Interviewer: The target is a bacterial thioredoxin-like fold domain-containing protein, with this sequence: MKSQTQFYHAGCPVCTSAEKFVAQSLDPARFDVEIVHLGEQGQRIGEAEQRGVQSVPALVLDGQVFHINHGADLSALA

The starting design is a 70-residue minibinder: SKELERRVSKFLKEGKEVVWAIDDPEEAARKILEVARKYNVPKEYLGYLSIAAVGKGNLELANRLIELVN

Predicted starting complex, target first:
């Protein structure tokens, strides 16, 4: 069974490297990874909030939230 | 900037090697801080290595890295 994983972000100075790094760090045989750009898919901000995300970038792993750094609050994206 | 992106990319590659090679969270975190200094990468980017730690199954290291940047 794969871990259910979401990586939420809203773009960043190193966005291409970060998305590639996420995809390369989480083995698809063990993780079901969805990368979500909230700057492009703003309609999913509510979903991220319901999962406990307060700021981006954030990784959600089986419902556990890891705020990668203190980047942008979700309220600033609306 | 392209310059920052190049330095972060090198940091992430070398930092992932540290995550893979060193299981002890304190030792790995210290080495990762050294790599960040080597490439002159802002501390906030250490948080991305928590994702590599999750992928390795070292959740103690993942949380340690998050604590360092928050």

How does it sit?

Designer: Its third helix lies across a largely hydrophobic target surface that includes V14, A18, F21, F66 and I68. Its first helix meets V14 and F21, and its C-terminal end reaches H67 through H70. Structures and effects alike are computed, with no experiment behind them. Each step alters the template, the best design so far. Replacements are in the binder, and the residues they touch are the target's.

Interviewer: The first step is L49Y/I66W. What do the old residues touch?

Designer: L49 rests on F21, and I66 on I68. Predicted binding is far weaker, and no reliable pose emerges. One or both aromatic rings may be too bulky.

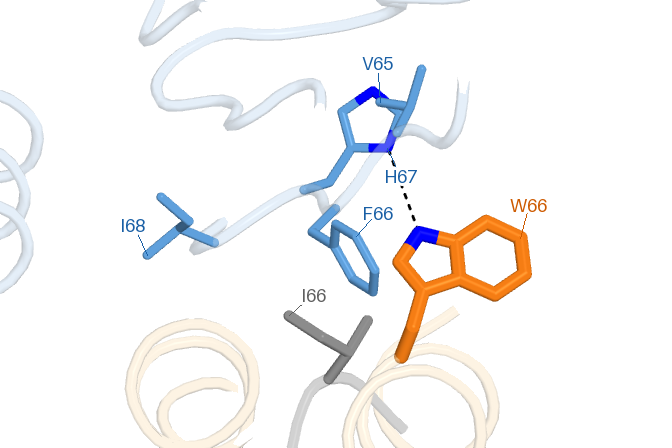
I66W beside target F66, H67 and I68, with the old side chain gray, the new one orange and target residues blue. Here and below, any dashes link polar atoms that lie close in one sampled model; only those that persist from model to model count as bonds in the text.

Interviewer: What about E44Y/L49E/A62G?

Designer: E44 meets N69, partly through a backbone hydrogen bond, L49 meets F21, and A62 grazes F66. Predicted affinity falls. Y44 and E49 keep the same partners, while G62 has none. Charge beside F21, or glycine loosening a helix, could be responsible.

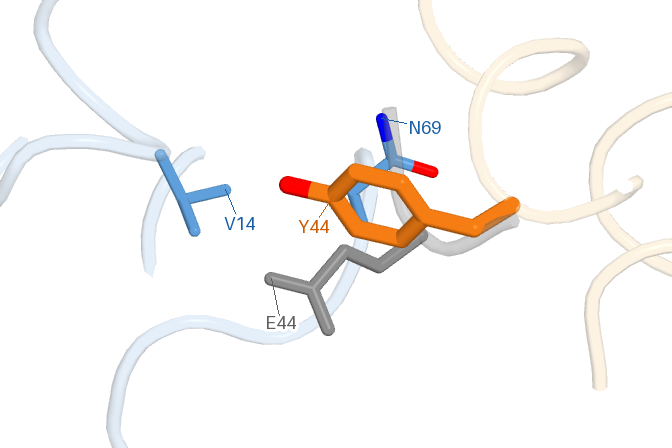
E44Y with target V14 and N69.

Interviewer: And K16L/Y48Q?

Designer: K16 lies on F21 and hydrogen-bonds to the Q24 backbone, while Y48 covers F7, A18, P57 and I68. This variant is inferior by the score. L16 loses the bond and Q48 only brushes the target, so both losses may matter.

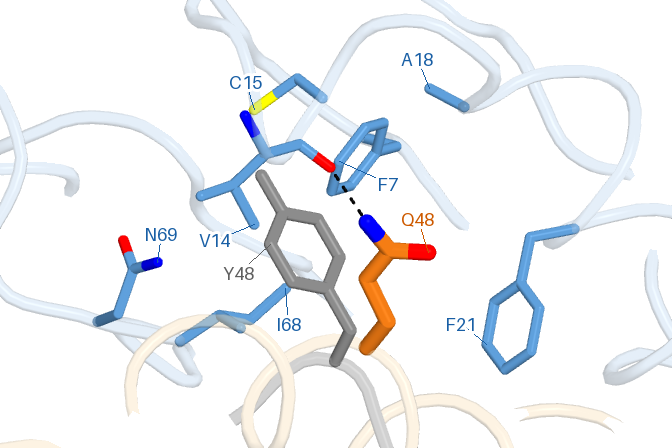
Y48Q among target F7, V14, A18, F21 and I68.

Interviewer: How does S9D/Y48I fare?

Designer: S9 hardly reaches S17, and Y48 has those same four partners. The pair is predicted to boost binding and becomes the template. D9 forms a salt bridge with K20, and I48 settles against V14, S17, A18 and F21. Charge pairing and a snug fit along the target helix are both plausible reasons.

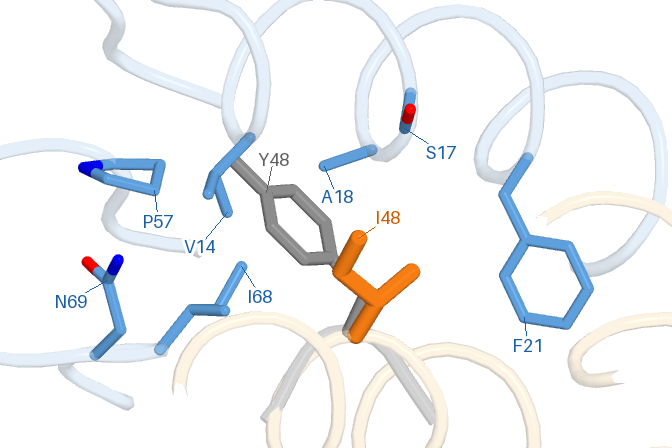
Y48I with target V14, S17, A18 and F21.

Interviewer: Next is D9M/Y45Q/I48A.

Designer: D9 holds that bridge, Y45 lies on V14 and S17, and I48 fills its new site. Predicted affinity falls sharply. M9 and Q45 make no lasting contact, and A48 only skims F21, probably leaving too little to grip the target helix.

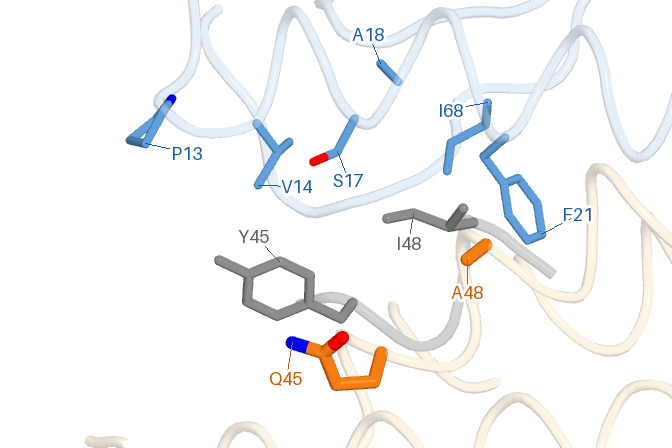
I48A and Y45Q facing target V14, S17, A18 and F21.

Interviewer: What happens with L12R/N70H?

Designer: L12 sits on F21, and the binder's N70 hydrogen-bonds to the target's H70. This is expected to be a weaker binder. R12 still meets F21, and the new histidine touches H67, N69 and H70. The contacts don't explain the decline.

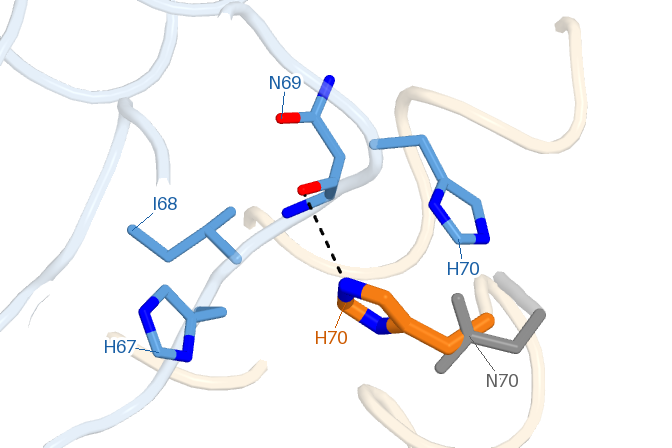
N70H near target H67, N69 and H70.

Interviewer: And G47N/I48K/N63T?

Designer: G47 grazes I68, I48 occupies its patch beside F21, and N63 brushes Q64 and F66. The design is far inferior by the score, with no dependable pose. Burying a lysine in that nonpolar patch is a likely cost, though it isn't isolated.

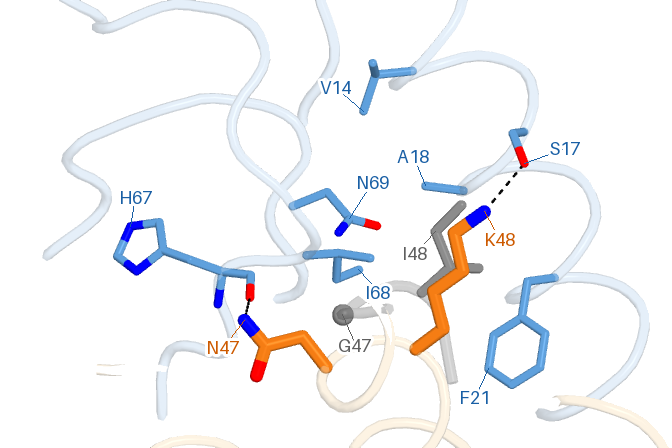
I48K and G47N with target A18, F21 and I68.

Interviewer: What does E17K/N63R do?

Designer: The binder's E17 has no stable partner, and N63 only brushes Q64 and F66. Predicted binding is stronger, so both carry forward. R63 hydrogen-bonds to Q64 and lies against F66, which suggests its longer reach helps. K17 stays clear of the target but could contribute indirectly.

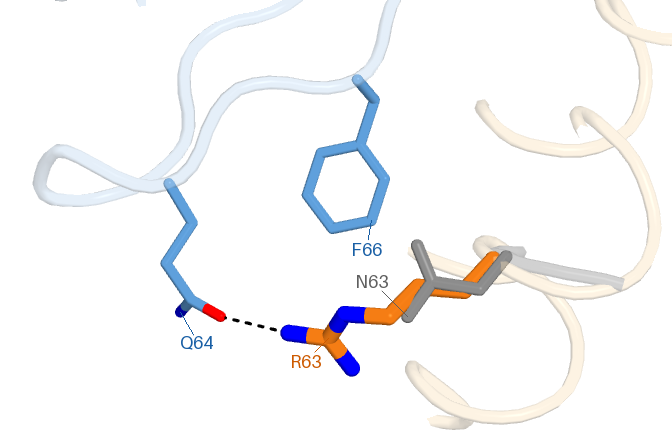
N63R beside target Q64 and F66.

Interviewer: Then I66M/V69S?

Designer: In this template I66 rests on F66, and V69 on N69. The changes are predicted to diminish binding greatly. Both contacts persist and M66 adds H67, so the contacts offer no clear cause.

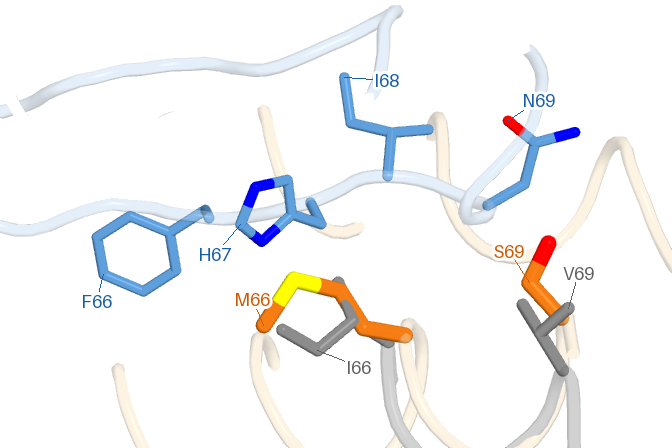
I66M and V69S along target F66 through N69.

Interviewer: How about E44S/I48L/L49R?

Designer: E44 now touches V14, I48 spans V14, S17, A18 and F21, and L49 meets F21. Predicted affinity drops steeply. S44 trades V14 for a backbone bond to N69, L48 keeps only V14 and A18, and R49 stays on F21. The binder's K16 also slips off F21, so poorer coverage of that ring may be the trouble.

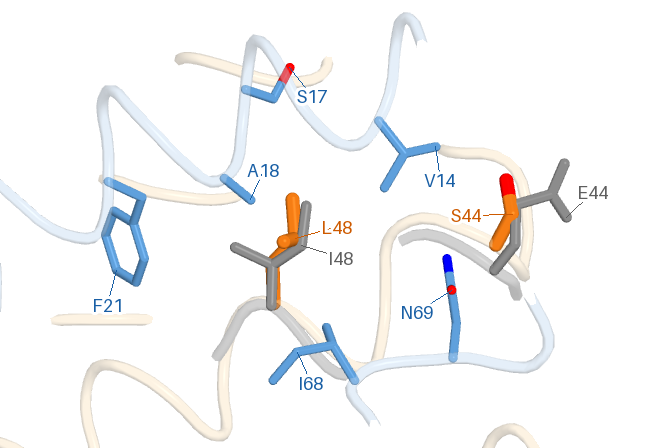
I48L and E44S with target V14, A18, F21 and N69.

Interviewer: What comes of G47L/I48M/G55I?

Designer: G47 skims I68, I48 lies along the target helix, and the G55 backbone hydrogen-bonds to R30. Predicted binding is weaker. The binder adopts another pose, with L47 on L26, F31 and L61, M48 on L59, L61 and F66, and I55 on V14, A18, P57 and I68. Large side chains replacing the glycines may not fit the original arrangement.

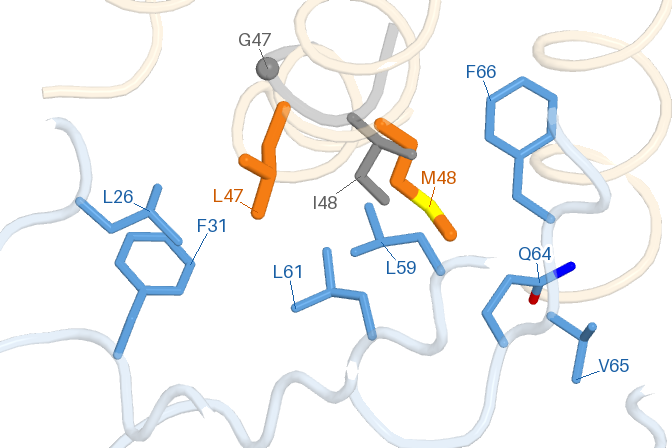
I48M and G47L with target L26, F31, L59, L61 and F66, the old binder overlaid on the new pose.

Interviewer: And E44K/G47A/I48V?

Designer: E44 touches V14, G47 is just within reach of I68, and I48 has its four partners. The result is inferior by the score. K44 keeps V14 and A47 meets I68, but V48 holds only A18 and F21. Valine may be too short.

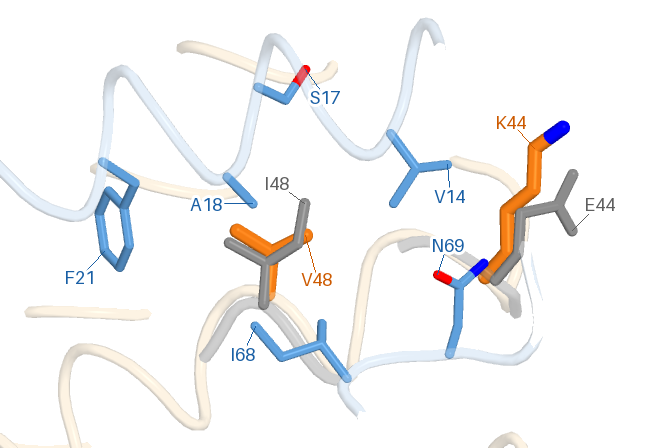
I48V and E44K with target V14, S17, A18 and F21.

Interviewer: What about V8H/I66S?

Designer: V8 grazes S17, and I66 leans on F66. Predicted affinity falls. H8 finds no partner, while S66 keeps F66 and bonds to the H67 backbone. The binder's Y45 and I48 both lose V14, and that shift may outweigh the new bond.

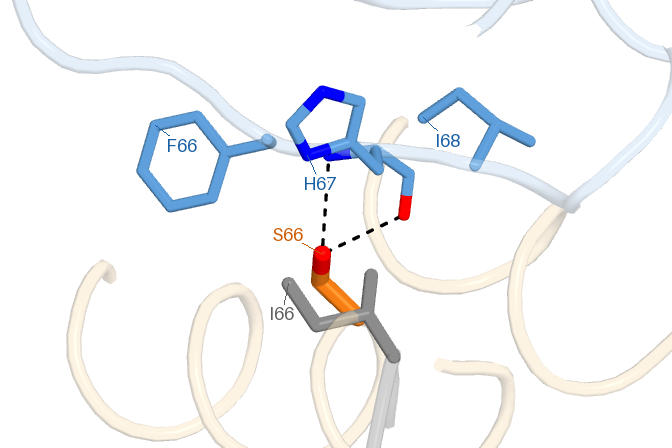
I66S beside target F66, H67 and I68.

Interviewer: How does K16H/I48V compare?

Designer: K16 touches F21 and the Q24 backbone, and I48 runs from V14 to F21. A weaker binder is expected. H16 loses the Q24 bond, and V48 again loses V14 and S17. The repeat casts suspicion on valine, although it never appears alone.

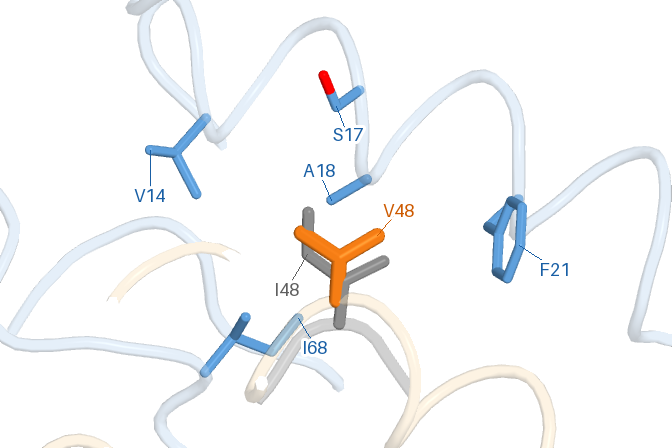
I48V facing target V14, S17, A18 and F21.

Interviewer: Next is G47A/V54I/V69L.

Designer: G47 skims I68, V54 touches F31, L59, L61 and F66, and V69 meets N69. This design is superior by the score and becomes the template. A47 still only skims I68, I54 keeps L59 and F66, and L69 has no steady partner. Elsewhere, the binder's L59 gains F66, and its E44 and R63 bond to N69 and V65 through backbone atoms. Better seating or a steadier helix could explain it, but no replacement can be singled out.

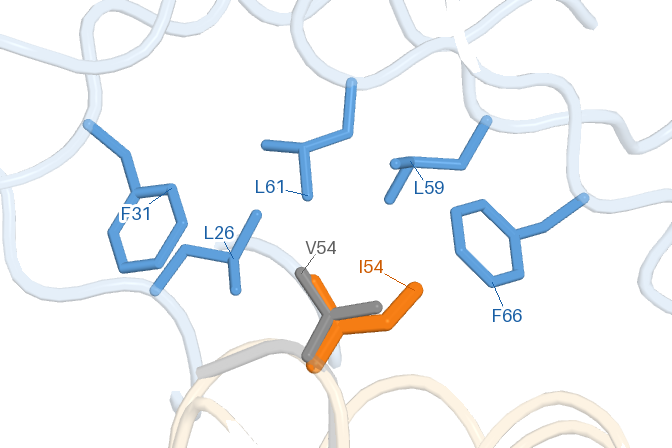
V54I among target F31, L59, L61 and F66.

Interviewer: And L12G/I48G/L49M?

Designer: All three old residues touch F21, and I48 now also meets S17, A18 and I68. Predicted binding is much weaker. M49 keeps F21, but the glycines hardly reach it, and the D9 bridge to K20 disappears. Removing those side chains probably leaves a gap and loosens the helices.

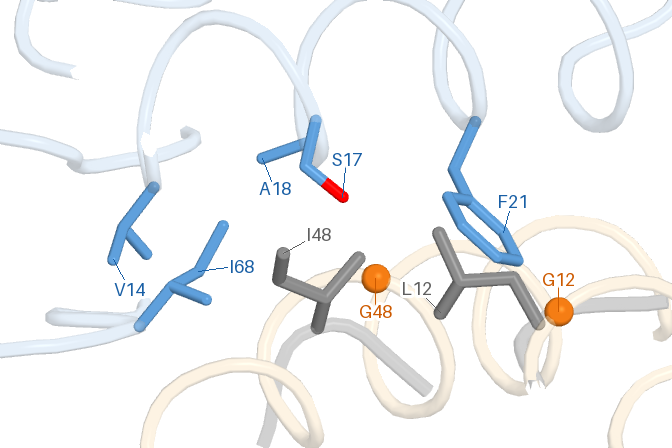
I48G and L12G around target A18, F21 and I68.

Interviewer: What of L12M/I51Y?

Designer: L12 lies on F21, and I51 nestles among F21, V22, L26 and I68. The pair is predicted to diminish binding severely, and no trustworthy pose results. Tyrosine may overfill that pocket, though methionine could share the blame.

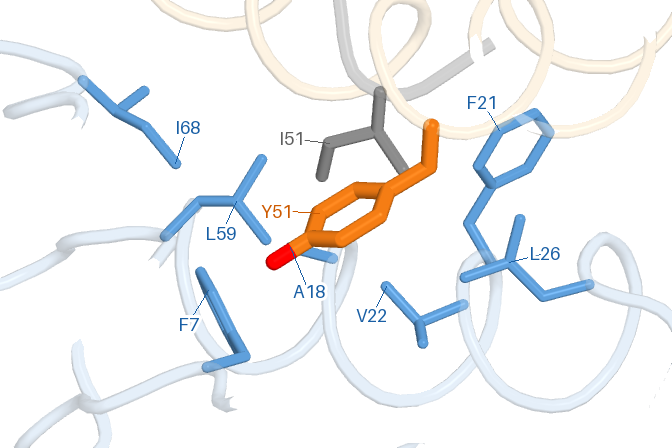
I51Y among target F21, V22, L26 and I68.

Interviewer: Which design is best overall?

Designer: The one carrying S9D/E17K/G47A/Y48I/V54I/N63R/V69L. It has a confidently modelled interface and is expected to be a much stronger binder than the start. Its sequence is: SKELERRVDKFLKEGKKVVWAIDDPEEAARKILEVARKYNVPKEYLAILSIAAIGKGNLELARRLIELLN

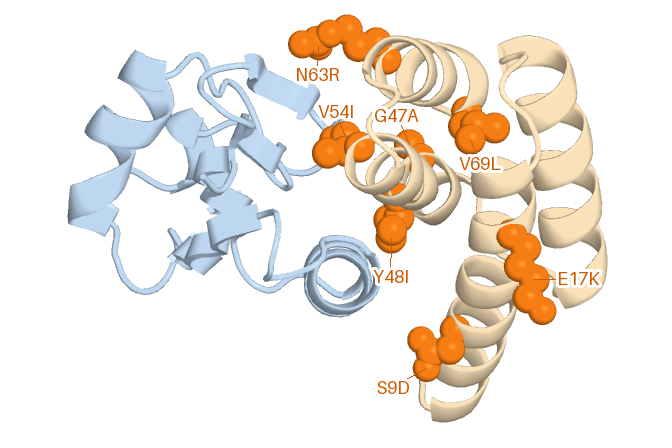
The final complex, with the target pale blue, the binder pale orange and side chains that differ from the start as orange spheres.

Interviewer: So what does this target want from a binder?

Designer: The predictions favor hydrophobic cover for the target's F21, supplied by the binder's L12, I48, L49, I51 and A52, with Y45 over V14 and S17. Isoleucine is the preferred residue tried at 48, and it also suits 51 and 54. The target's F66 is met by the binder's I54, L59, A62, R63 and I66.

At the edges, they favor an acidic residue at 9 facing K20, lysine at 16 reaching the Q24 backbone, and arginine at 63 bonding near Q64 and V65. Small residues at 47 and 55 go with the preferred pose.

They disfavor shrinking position 48, putting polar or charged residues at 12, 48 or 49, and adding aromatic bulk at 49, 51 or 66. Every replacement comes in company, so these preferences are inferred from combinations.